Sequence changes in a nanobody that faces an acidic helical carrier domain

The target is a carrier domain-containing protein from an Acidobacteriota bacterium, and the sequence shown may be one domain of it. Carrier domains are small helical proteins that typically ferry tethered intermediates between enzymes.

Target sequence: MSSIEMVEDIKRLIIELKPEVAGKVNDEARLQSEIGLTSVEIIDLVIAAEDEFEIEIPDDDTGELMDATVLDLALRVKSLISV

The binder is a nanobody, a single antibody domain that meets its target mainly through three loops, CDR1, CDR2 and CDR3. Residues are numbered sequentially along each chain, not by an antibody scheme.

Starting design: QVQLQESGGGLVAAGGSLRLSCAASGNVSNIGIMGWYRQAPGKERELVASISRSGRTYYADSVKGRFTISRDNAKNTVYLAMASLKPEDTAVYYCAALGRRNILGARSYPEAYAYWGQGTQVTVSS

The two are predicted to dock like this:
């Protein structure tokens, strides 16, 4: 799966799970400060990604992902699938 | 289409321990996060603990350090190990499950849970 395909899958997942933020979702948008997800919602997004892609995102990574971009999250998820 | 069945409740002295189990049956592939709520007489249901399919846990502050949630995905069963029990822990404990692909924030919102058990009574005597 390419990085481009993963970014599109992550955007689709965010929009599916919180449709009201669809207009704010793009590759470079920050999850908390720009899309407006709360810390609780970002942890729920992490859980959804772990379930969708059958991966485990380390706790250290979740702290770093809290206000990362959509692209940052997608690249992290992609790196964990190949491991 | 999913049924949740609790077991392991009962009467225990303060400081004691209990282990609750919740077995899921039916269309278990639809289950995402599982967890435990409790409801004391005259109070609202409150989230006690939850666990994702990957094992990511949450605990209410009132039980942190005393309760441990775990999950066996092969058996579709979630467990709540309760230690250092207090009279304030007396409640009906409900197993609950979210469907997969739930809205963000749903984990802490009881109305989002699609599946509920019948409840098991835990009574802690002083």
């Amino acid at each position: 799966m390419s990085s481009i395909e993963m970014v599109e899958d992550i955007k689709r997942l965010i929009i599916e799970l919180k449709p009201e933020v669809a207009g704010k979702v793009n590759d470079e948008a920050r999850l908390q400060s720009e899309i407006g997800l709360t810390s609780v919602e970002i942890i729920d997004l992490v859980i959804a990604a772990e379930d969708e892609f059958e991966i485990e995102i380390p706790d250290d990574d979740t702290g770093e992902l809290m206000d990362a971009t959509v692209l940052d999250l997608a690249l992290r998820v992609k790196s964990l699938i190949s491991v | 289409q999913v049924q949740l069945q609790e077991s392991g409740g009962g009467l225990v002295a303060a400081g004691g321990s209990l282990r609750l189990s919740c077995a899921a049956s039916g269309n278990v592939s639809n289950i995402g996060i599982m967890g435990w709520y409790r409801q004391a007489p005259g109070k609202e249901r409150e989230l006690v603990a939850s666990i994702s399919r990957s094992g990511r846990t949450y605990y209410a502050d009132s039980v942190k350090g005393r309760f441990t949630i775990s999950r066996d995905n092969a058996k579709n069963t979630v467990y709540l190990a309760m230690a250092s029990l207090k009279p304030e822990d007396t409640a009906v404990y409900y197993c609950a499950a979210l469907g997969r692909r739930n809205i963000l924030g749903a984990r802490s919102y009881p109305e989002a849970y699609a599946y509920w058990g019948q409840g098991t009574q835990v009574t802690v005597s002083s």

The site poses a mixed chemical problem. Target helices and loops present many acidic side chains, among them Glu16, Glu20, Glu41, Asp44, Glu50, Asp51, Glu52, Glu54, Glu56 and Asp59. Between them lie greasy patches formed by residues such as Leu17, Leu37, Val40, Leu45 and Ile47. A binder therefore has to answer negative charge and cover hydrophobic surface at once. In the starting design, binder Arg56 in CDR2 and Arg101 and Arg107 in CDR3 form salt bridges with the acids, while Ile33 in CDR1 and Leu104 in CDR3 cover nonpolar surface. The structures are modelled, and the binding outcomes are likewise predictions with no measured affinities behind them. Each mutant is compared with the parent sequence, meaning the best design so far, which at first is the starting design.

The first mutant carries G105L. Gly105 sits in CDR3, where its backbone hydrogen-bonds to target Asp44. The swap is predicted to weaken binding. The model gives no dependable placement for Leu105, so its contacts cannot be read. A likely reason is bulk: glycine has no side chain, and leucine needs room where the loop runs close to the target.

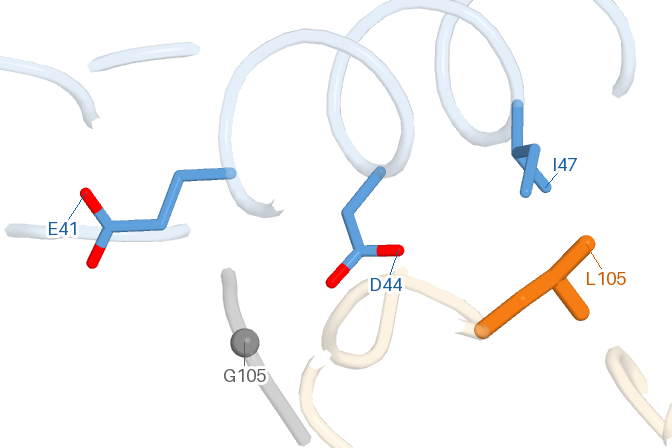
G105L laid onto the parent pose, with the old side chain in gray, the new one in orange and target residues Glu41, Asp44 and Ile47 in blue. Only one of the repeated predictions is pictured each time, with dashes for its possible hydrogen bonds; the text follows the consensus of the predictions, so the two can differ.

The next mutant, again built on the starting design, is I103R. Ile103 is a CDR3 residue that makes only marginal contact with target Leu17. The calculation disfavors this swap. Arg103 has no reliably modelled position, and the contacts do not explain the result.

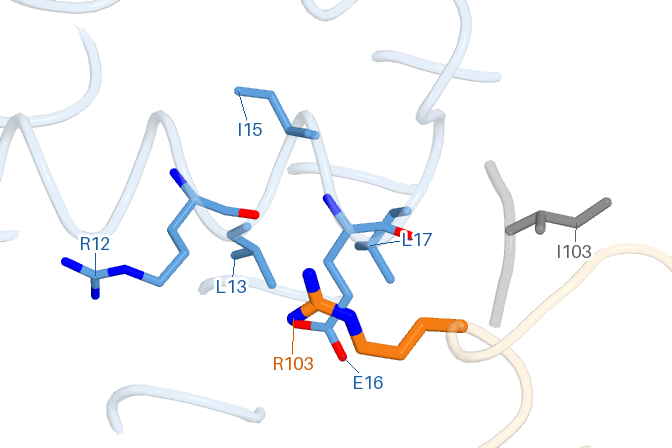
I103R laid onto the parent pose, with target residues Arg12, Leu13, Ile15, Glu16 and Leu17.

Two swaps come together in R53T/R107Q. Arg53, in CDR2, lies at the edge of target Asp51 with little contact, while Arg107, in CDR3, forms a salt bridge with Asp44. The double mutant is less likely to bind, by the model. Neither new residue is placed with confidence. Both swaps remove a positive charge facing an acidic surface, which plausibly costs attraction, but the pair cannot show how much each one contributes.

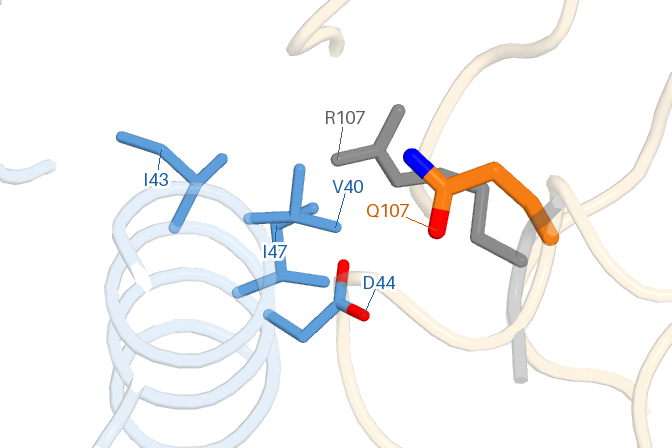
R107Q laid onto the parent pose, with target residues Val40, Ile43, Asp44 and Ile47.

N102A trims a polar CDR3 side chain to a methyl group. Asn102 has only a glancing contact with target Leu17. Even so, the swap is predicted to weaken binding. No trustworthy contacts are available for Ala102, and so slight a contact in the parent sequence leaves the result unexplained.

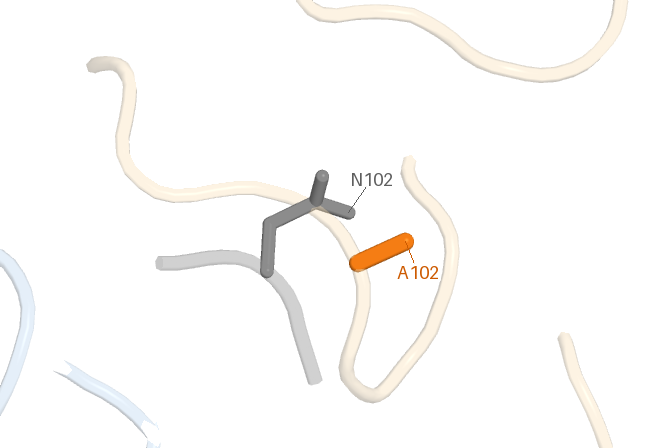
N102A, where no target residue is close enough to be drawn.

S52T adds one methyl group in CDR2, where Ser52 rests against target Ile47. This mutant is disfavored by the calculation. The position of Thr52 is not settled in the model. The extra methyl may crowd a closely packed spot, though that is only an inference from size.

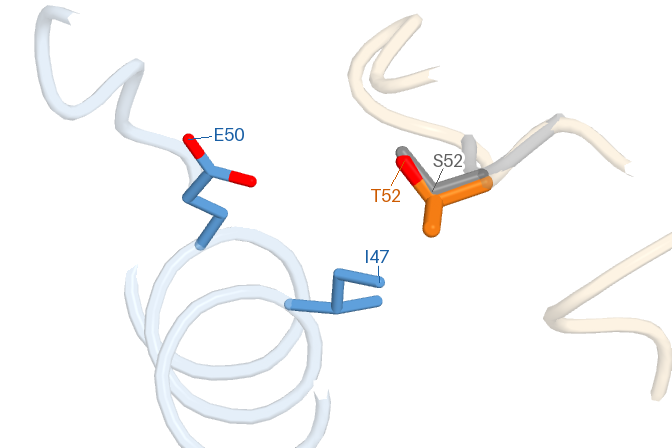
S52T laid onto the parent pose, with target residues Ile47 and Glu50.

S108M replaces a small polar residue near the end of CDR3 with a long, nonpolar one. Ser108 has no steady contact with the target. The swap is predicted to strengthen binding by a large margin, and S108M is carried forward as the new parent sequence. Met108 now lies against target Val40, and neighboring Arg107 gains side-chain packing against Asp44 as well as its salt bridge. The likely reason is that methionine covers a hydrophobic residue that serine left exposed.

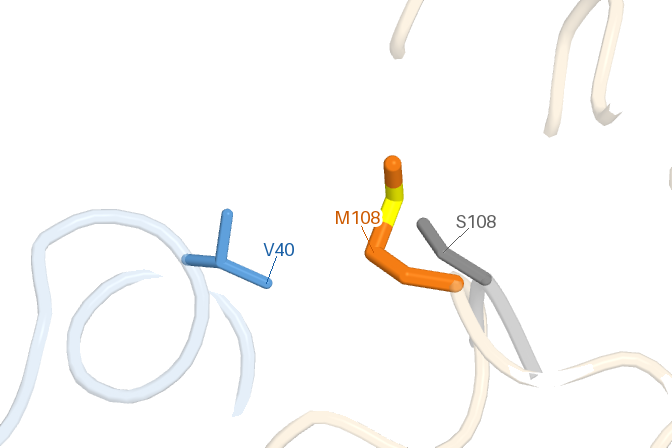
S108M, with target residue Val40.

On this new parent sequence, G105A tests the smallest side chain that can be added at Gly105, whose backbone still hydrogen-bonds to Asp44. The model rates this mutant much less likely to bind. Ala105 is not placed reliably, so the fate of the hydrogen bond is unknown. Since leucine was also disfavored here, the simplest inference is that the position has little room for any side chain.

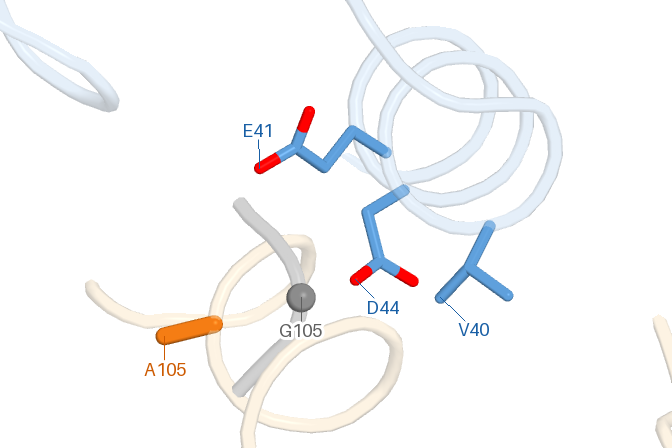
G105A laid onto the parent pose, with target residues Val40, Glu41 and Asp44.

I33E changes the CDR1 residue that covers target Ile47, exchanging a nonpolar side chain for a negatively charged one. The calculation strongly disfavors it. No firm contacts emerge for Glu33. The chemistry offers a plain reason: a carboxylate is a poor partner for isoleucine, and it adds negative charge opposite a target already rich in it.

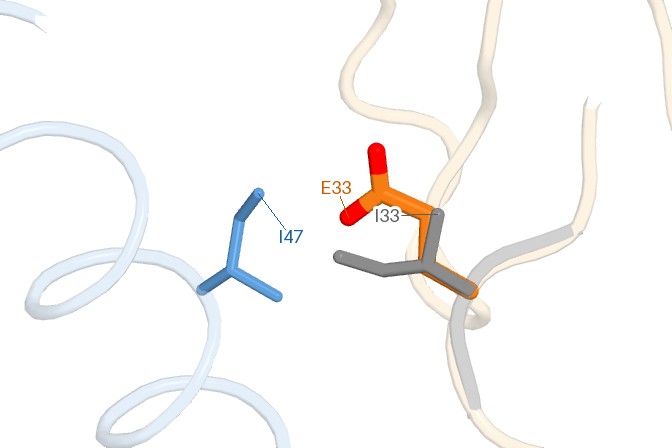
I33E laid onto the parent pose, with target residue Ile47.

R56M alters the busiest residue of CDR2. Arg56 lies along target Ile47, forms salt bridges with Glu50 and Asp59, and uses its side chain to hydrogen-bond to the backbone of Ile57. The swap is predicted to weaken binding severely. The modelled position of Met56 is too uncertain to interpret. Methionine could still offer nonpolar contact, but it carries no charge to pair with the two acids, and that is probably the main loss.

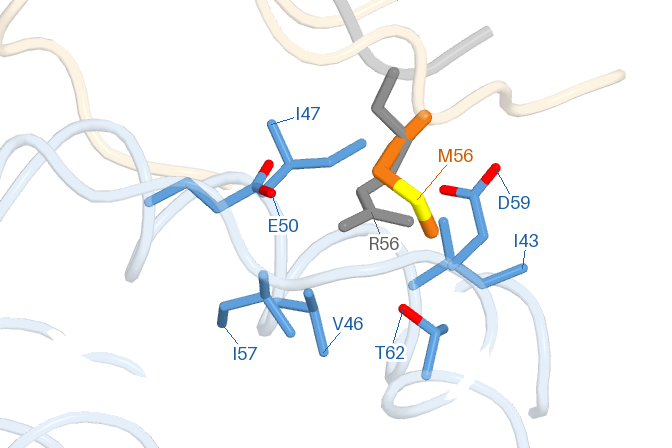
R56M, with target residues Ile43, Val46, Ile47, Glu50, Ile57, Asp59 and Thr62.

R101S shortens a CDR3 arginine that forms salt bridges with target Glu16 and Glu52. By the model, this mutant is far less likely to bind. Ser101 has no confident set of contacts. Serine is short and uncharged, so it cannot replace either salt bridge, which probably accounts for much of the drop.

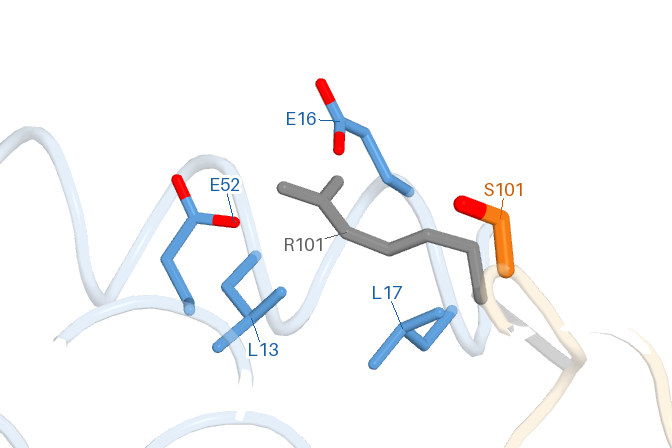
R101S, with target residues Leu13, Glu16, Leu17 and Glu52.

The double mutant S54K/R101K places lysine in two loops. In CDR2, Ser54 contacts target Glu50 and hydrogen-bonds to it; in CDR3, Arg101 holds its salt bridges with Glu16 and Glu52. The calculation favors the pair, and both swaps enter the parent sequence. Lys54 contacts Glu50, Glu54 and Glu56 and forms a salt bridge with Glu54, while Lys101 keeps both of the salt bridges that arginine made. Arg53 and Arg100 also gain salt bridges with Glu54. Added positive charge beside a cluster of acids is a reasonable explanation, but because the swaps arrive together, neither can be given the credit.

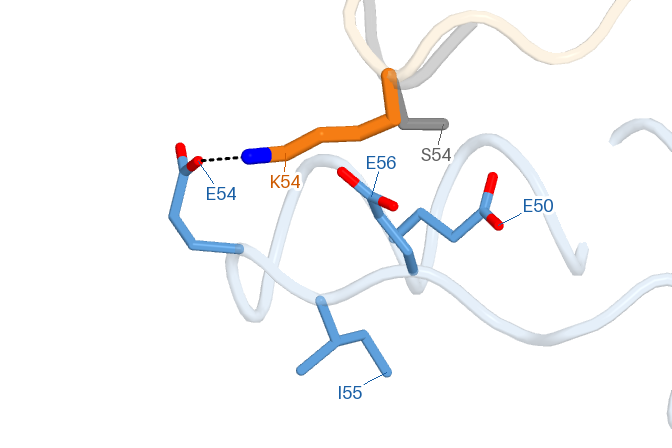
S54K, with target residues Glu50, Glu54, Ile55 and Glu56.

I103R now returns on a parent sequence that contains S54K, R101K and S108M. Ile103 still has only slight contact with target Leu17. Here the swap is predicted to strengthen binding greatly, and it joins the parent sequence. Arg103 forms a salt bridge with Glu20, although Arg100 loses its own with Glu54. The new charge pair is the likely benefit. The same swap was disfavored in the starting design, so its value seems to depend on its surroundings; which of the earlier changes matters is not shown.

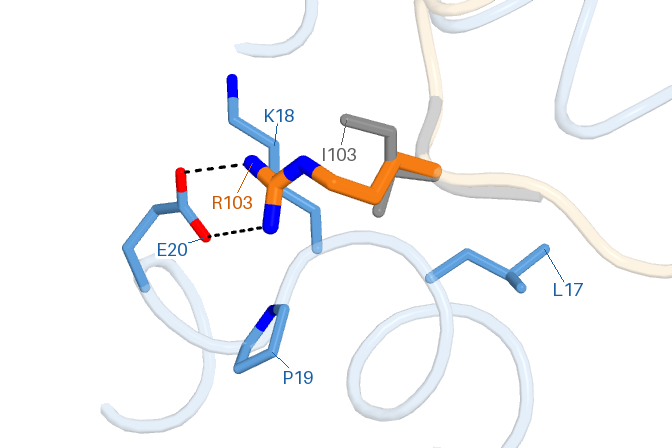
I103R, with target residues Leu17, Lys18, Pro19 and Glu20.

N102D gives CDR3 a negative charge at a position that makes only marginal contact with target Leu17. The mutant is disfavored by the calculation. Asp102 touches Leu17 as lightly as asparagine did, while Arg53 gains packing against Asp51 and Arg100 gains a salt bridge with it. These gains do not explain a loss. A negative charge near an acidic surface may be unfavorable, but alanine was disfavored here too, so charge cannot be the whole account.

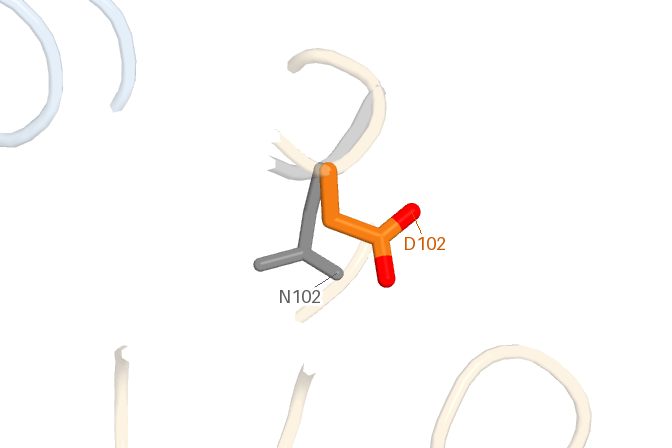
N102D, where no target residue is close enough to be drawn.

R56Y puts an aromatic residue in place of the CDR2 arginine that contacts Ile47, pairs with Glu50 and Asp59, and reaches the backbone of Ile57. Binding is predicted to weaken by a large margin. Tyr56 is well supplied with contacts: it covers Ile43 and Ile47, keeps the hydrogen bond to the Ile57 backbone and adds one to Thr62. Elsewhere, Lys54 gains a salt bridge with Glu50, Tyr58 meets Val40 and Arg100 pairs with Asp51, but Ile33 loses Ile47, Arg53 loses its salt bridge with Glu54 and Lys54 loses packing there. The common thread with methionine is the missing positive charge, which tyrosine's extra contacts apparently do not repay.

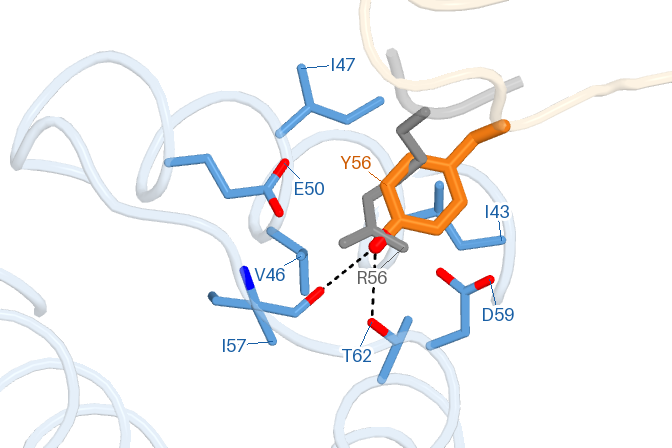
R56Y, with target residues Ile43, Val46, Ile47, Glu50, Ile57, Asp59 and Thr62.

R56V/R107M removes two arginines at once: Arg56, with the contacts just described, and Arg107, which lies against Asp44 and forms a salt bridge with it. The model finds this double mutant much less likely to bind. Neither Val56 nor Met107 settles into a dependable position. Losing two positive charges opposite acids fits the result, though the shares of the two swaps cannot be separated.

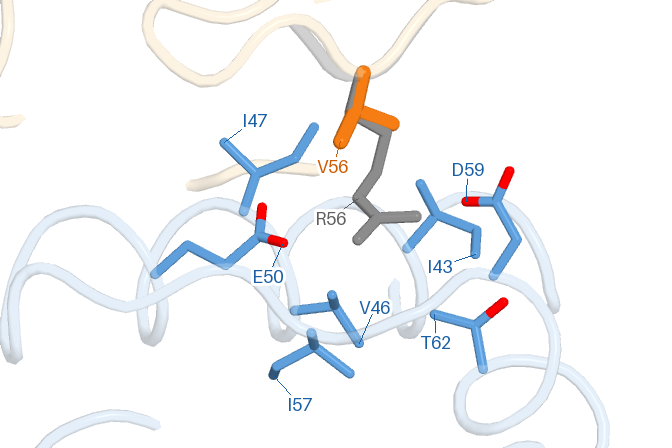
R56V laid onto the parent pose, with target residues Ile43, Val46, Ile47, Glu50, Ile57, Asp59 and Thr62.

L104V shortens the central nonpolar residue of CDR3. Leu104 forms a backbone-to-backbone hydrogen bond with target Leu17 and covers Leu17, Lys18, Leu37, Glu41, Asp44 and Leu45. The calculation disfavors the swap strongly. Val104 touches only Glu16, Leu17, Asp44 and Ala48, and the backbone hydrogen bond is no longer seen. Lys101 also loses its salt bridges with Glu16 and Glu52, and Lys54 loses packing against Glu54. Valine is probably too small to fill the space that leucine occupies.

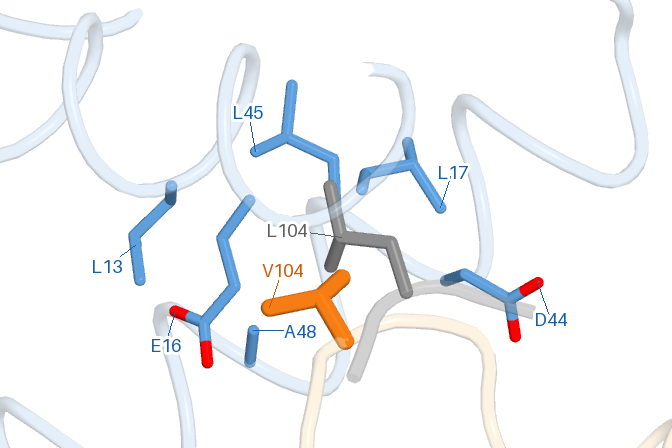
L104V, with the old binder laid onto the new pose and target residues Leu13, Glu16, Leu17, Asp44, Leu45 and Ala48.

R56L tries a purely nonpolar side chain in place of Arg56 and its salt bridges with Glu50 and Asp59. It is predicted to bind far more weakly than the parent sequence. Leu56 keeps contact with Ile47 but has neither the salt bridges nor the hydrogen bond to the Ile57 backbone. Around it, Arg53 loses its salt bridge with Glu54, and Lys54 loses packing against Glu54 and Glu56. Nonpolar contact alone seems unable to stand in for the charge.

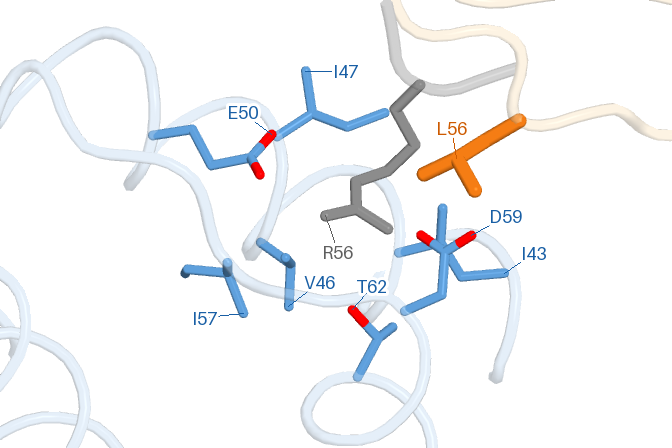
R56L, with target residues Ile43, Val46, Ile47, Glu50, Ile57, Asp59 and Thr62.

G105K brings a long, positively charged side chain to the CDR3 glycine whose backbone hydrogen-bonds to Asp44. By the model, the mutant is far less likely to bind. Lys105 has no clear placement. A positive charge near Asp44 might look attractive, yet lysine fares badly, as alanine and leucine do, which again suggests a lack of room.

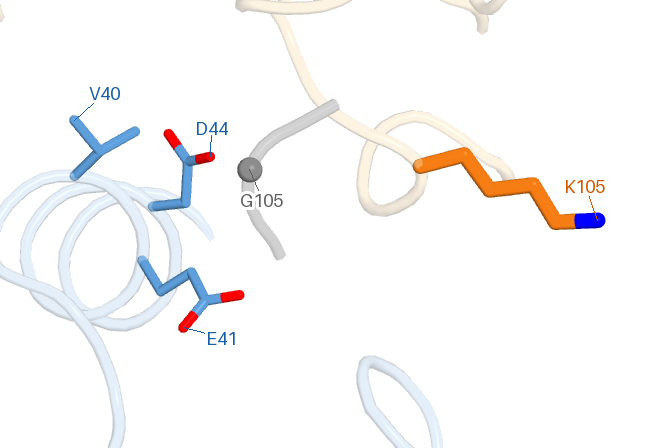
G105K laid onto the parent pose, with target residues Val40, Glu41 and Asp44.

R53H changes a CDR2 arginine that now forms salt bridges with both Asp51 and Glu54. The swap is predicted to weaken binding. His53 retains only a faint contact with Asp51, and both salt bridges are gone. Histidine is shorter than arginine and mostly uncharged at neutral pH, so it is a weaker answer to two acids.

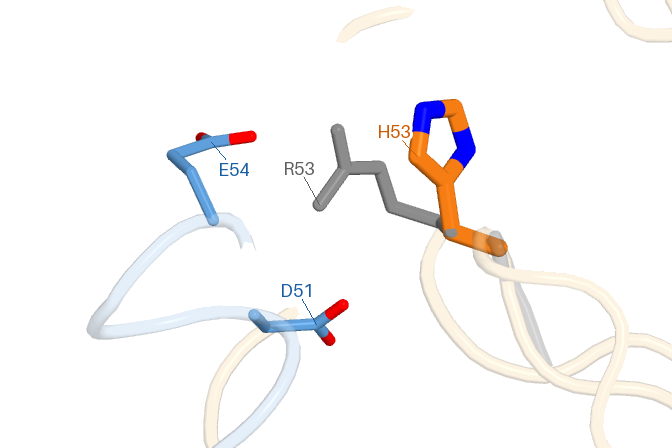
R53H, with target residues Asp51 and Glu54.

Across all the mutants, the best design by prediction is the parent sequence carrying S54K/R101K/I103R/S108M. It is strongly favored over the starting design, and its modelled interface is confident.

Final design: QVQLQESGGGLVAAGGSLRLSCAASGNVSNIGIMGWYRQAPGKERELVASISRKGRTYYADSVKGRFTISRDNAKNTVYLAMASLKPEDTAVYYCAALGRKNRLGARMYPEAYAYWGQGTQVTVSS

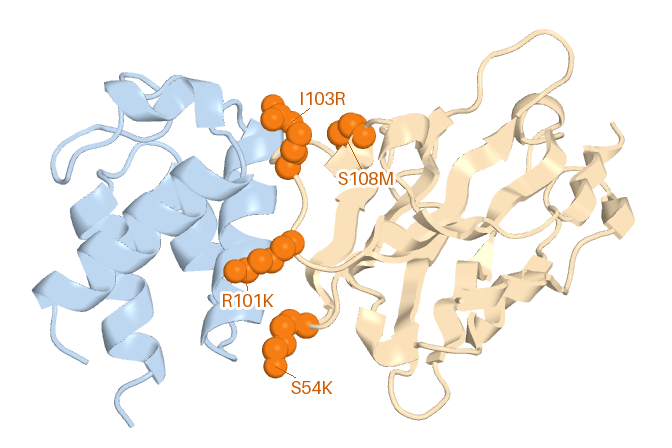
The whole final complex, with the target in pale blue, the binder in pale orange and the side chains that differ from the start shown as orange spheres.

Taken together, the predictions favor a binder that sets positive charge against this target's acids and keeps a few well-fitted nonpolar contacts between them. Position 56 is the clearest case. Arginine there serves Glu50, Asp59, Ile47 and the Ile57 backbone together, and methionine, tyrosine and leucine are each strongly disfavored. Position 53 also favors arginine over histidine, and position 101 needs a positive charge: serine fails, while lysine keeps the same salt bridges. Lysine at 54 looks useful beside Glu54 and Glu56, but its benefit is not separated from that of R101K. Arginine at 103 can reach Glu20, with a predicted gain that appears only in the later sequence. Arginine at 107 pairs with Asp44, though it was changed only alongside other arginines.

The nonpolar positions call for a close fit. The predictions favor isoleucine at 33 against Ile47, leucine rather than valine at 104 across the Leu17 and Leu45 surface, and methionine at 108 against Val40. Position 105 is best left as glycine, since small, greasy and charged replacements all lose. Serine at 52 is favored over threonine, and asparagine at 102 over alanine or aspartate, for reasons the contacts leave open. What to avoid is negative charge in the loops facing the acids, nonpolar replacements for the arginine at 56, and added bulk where the binder already sits close.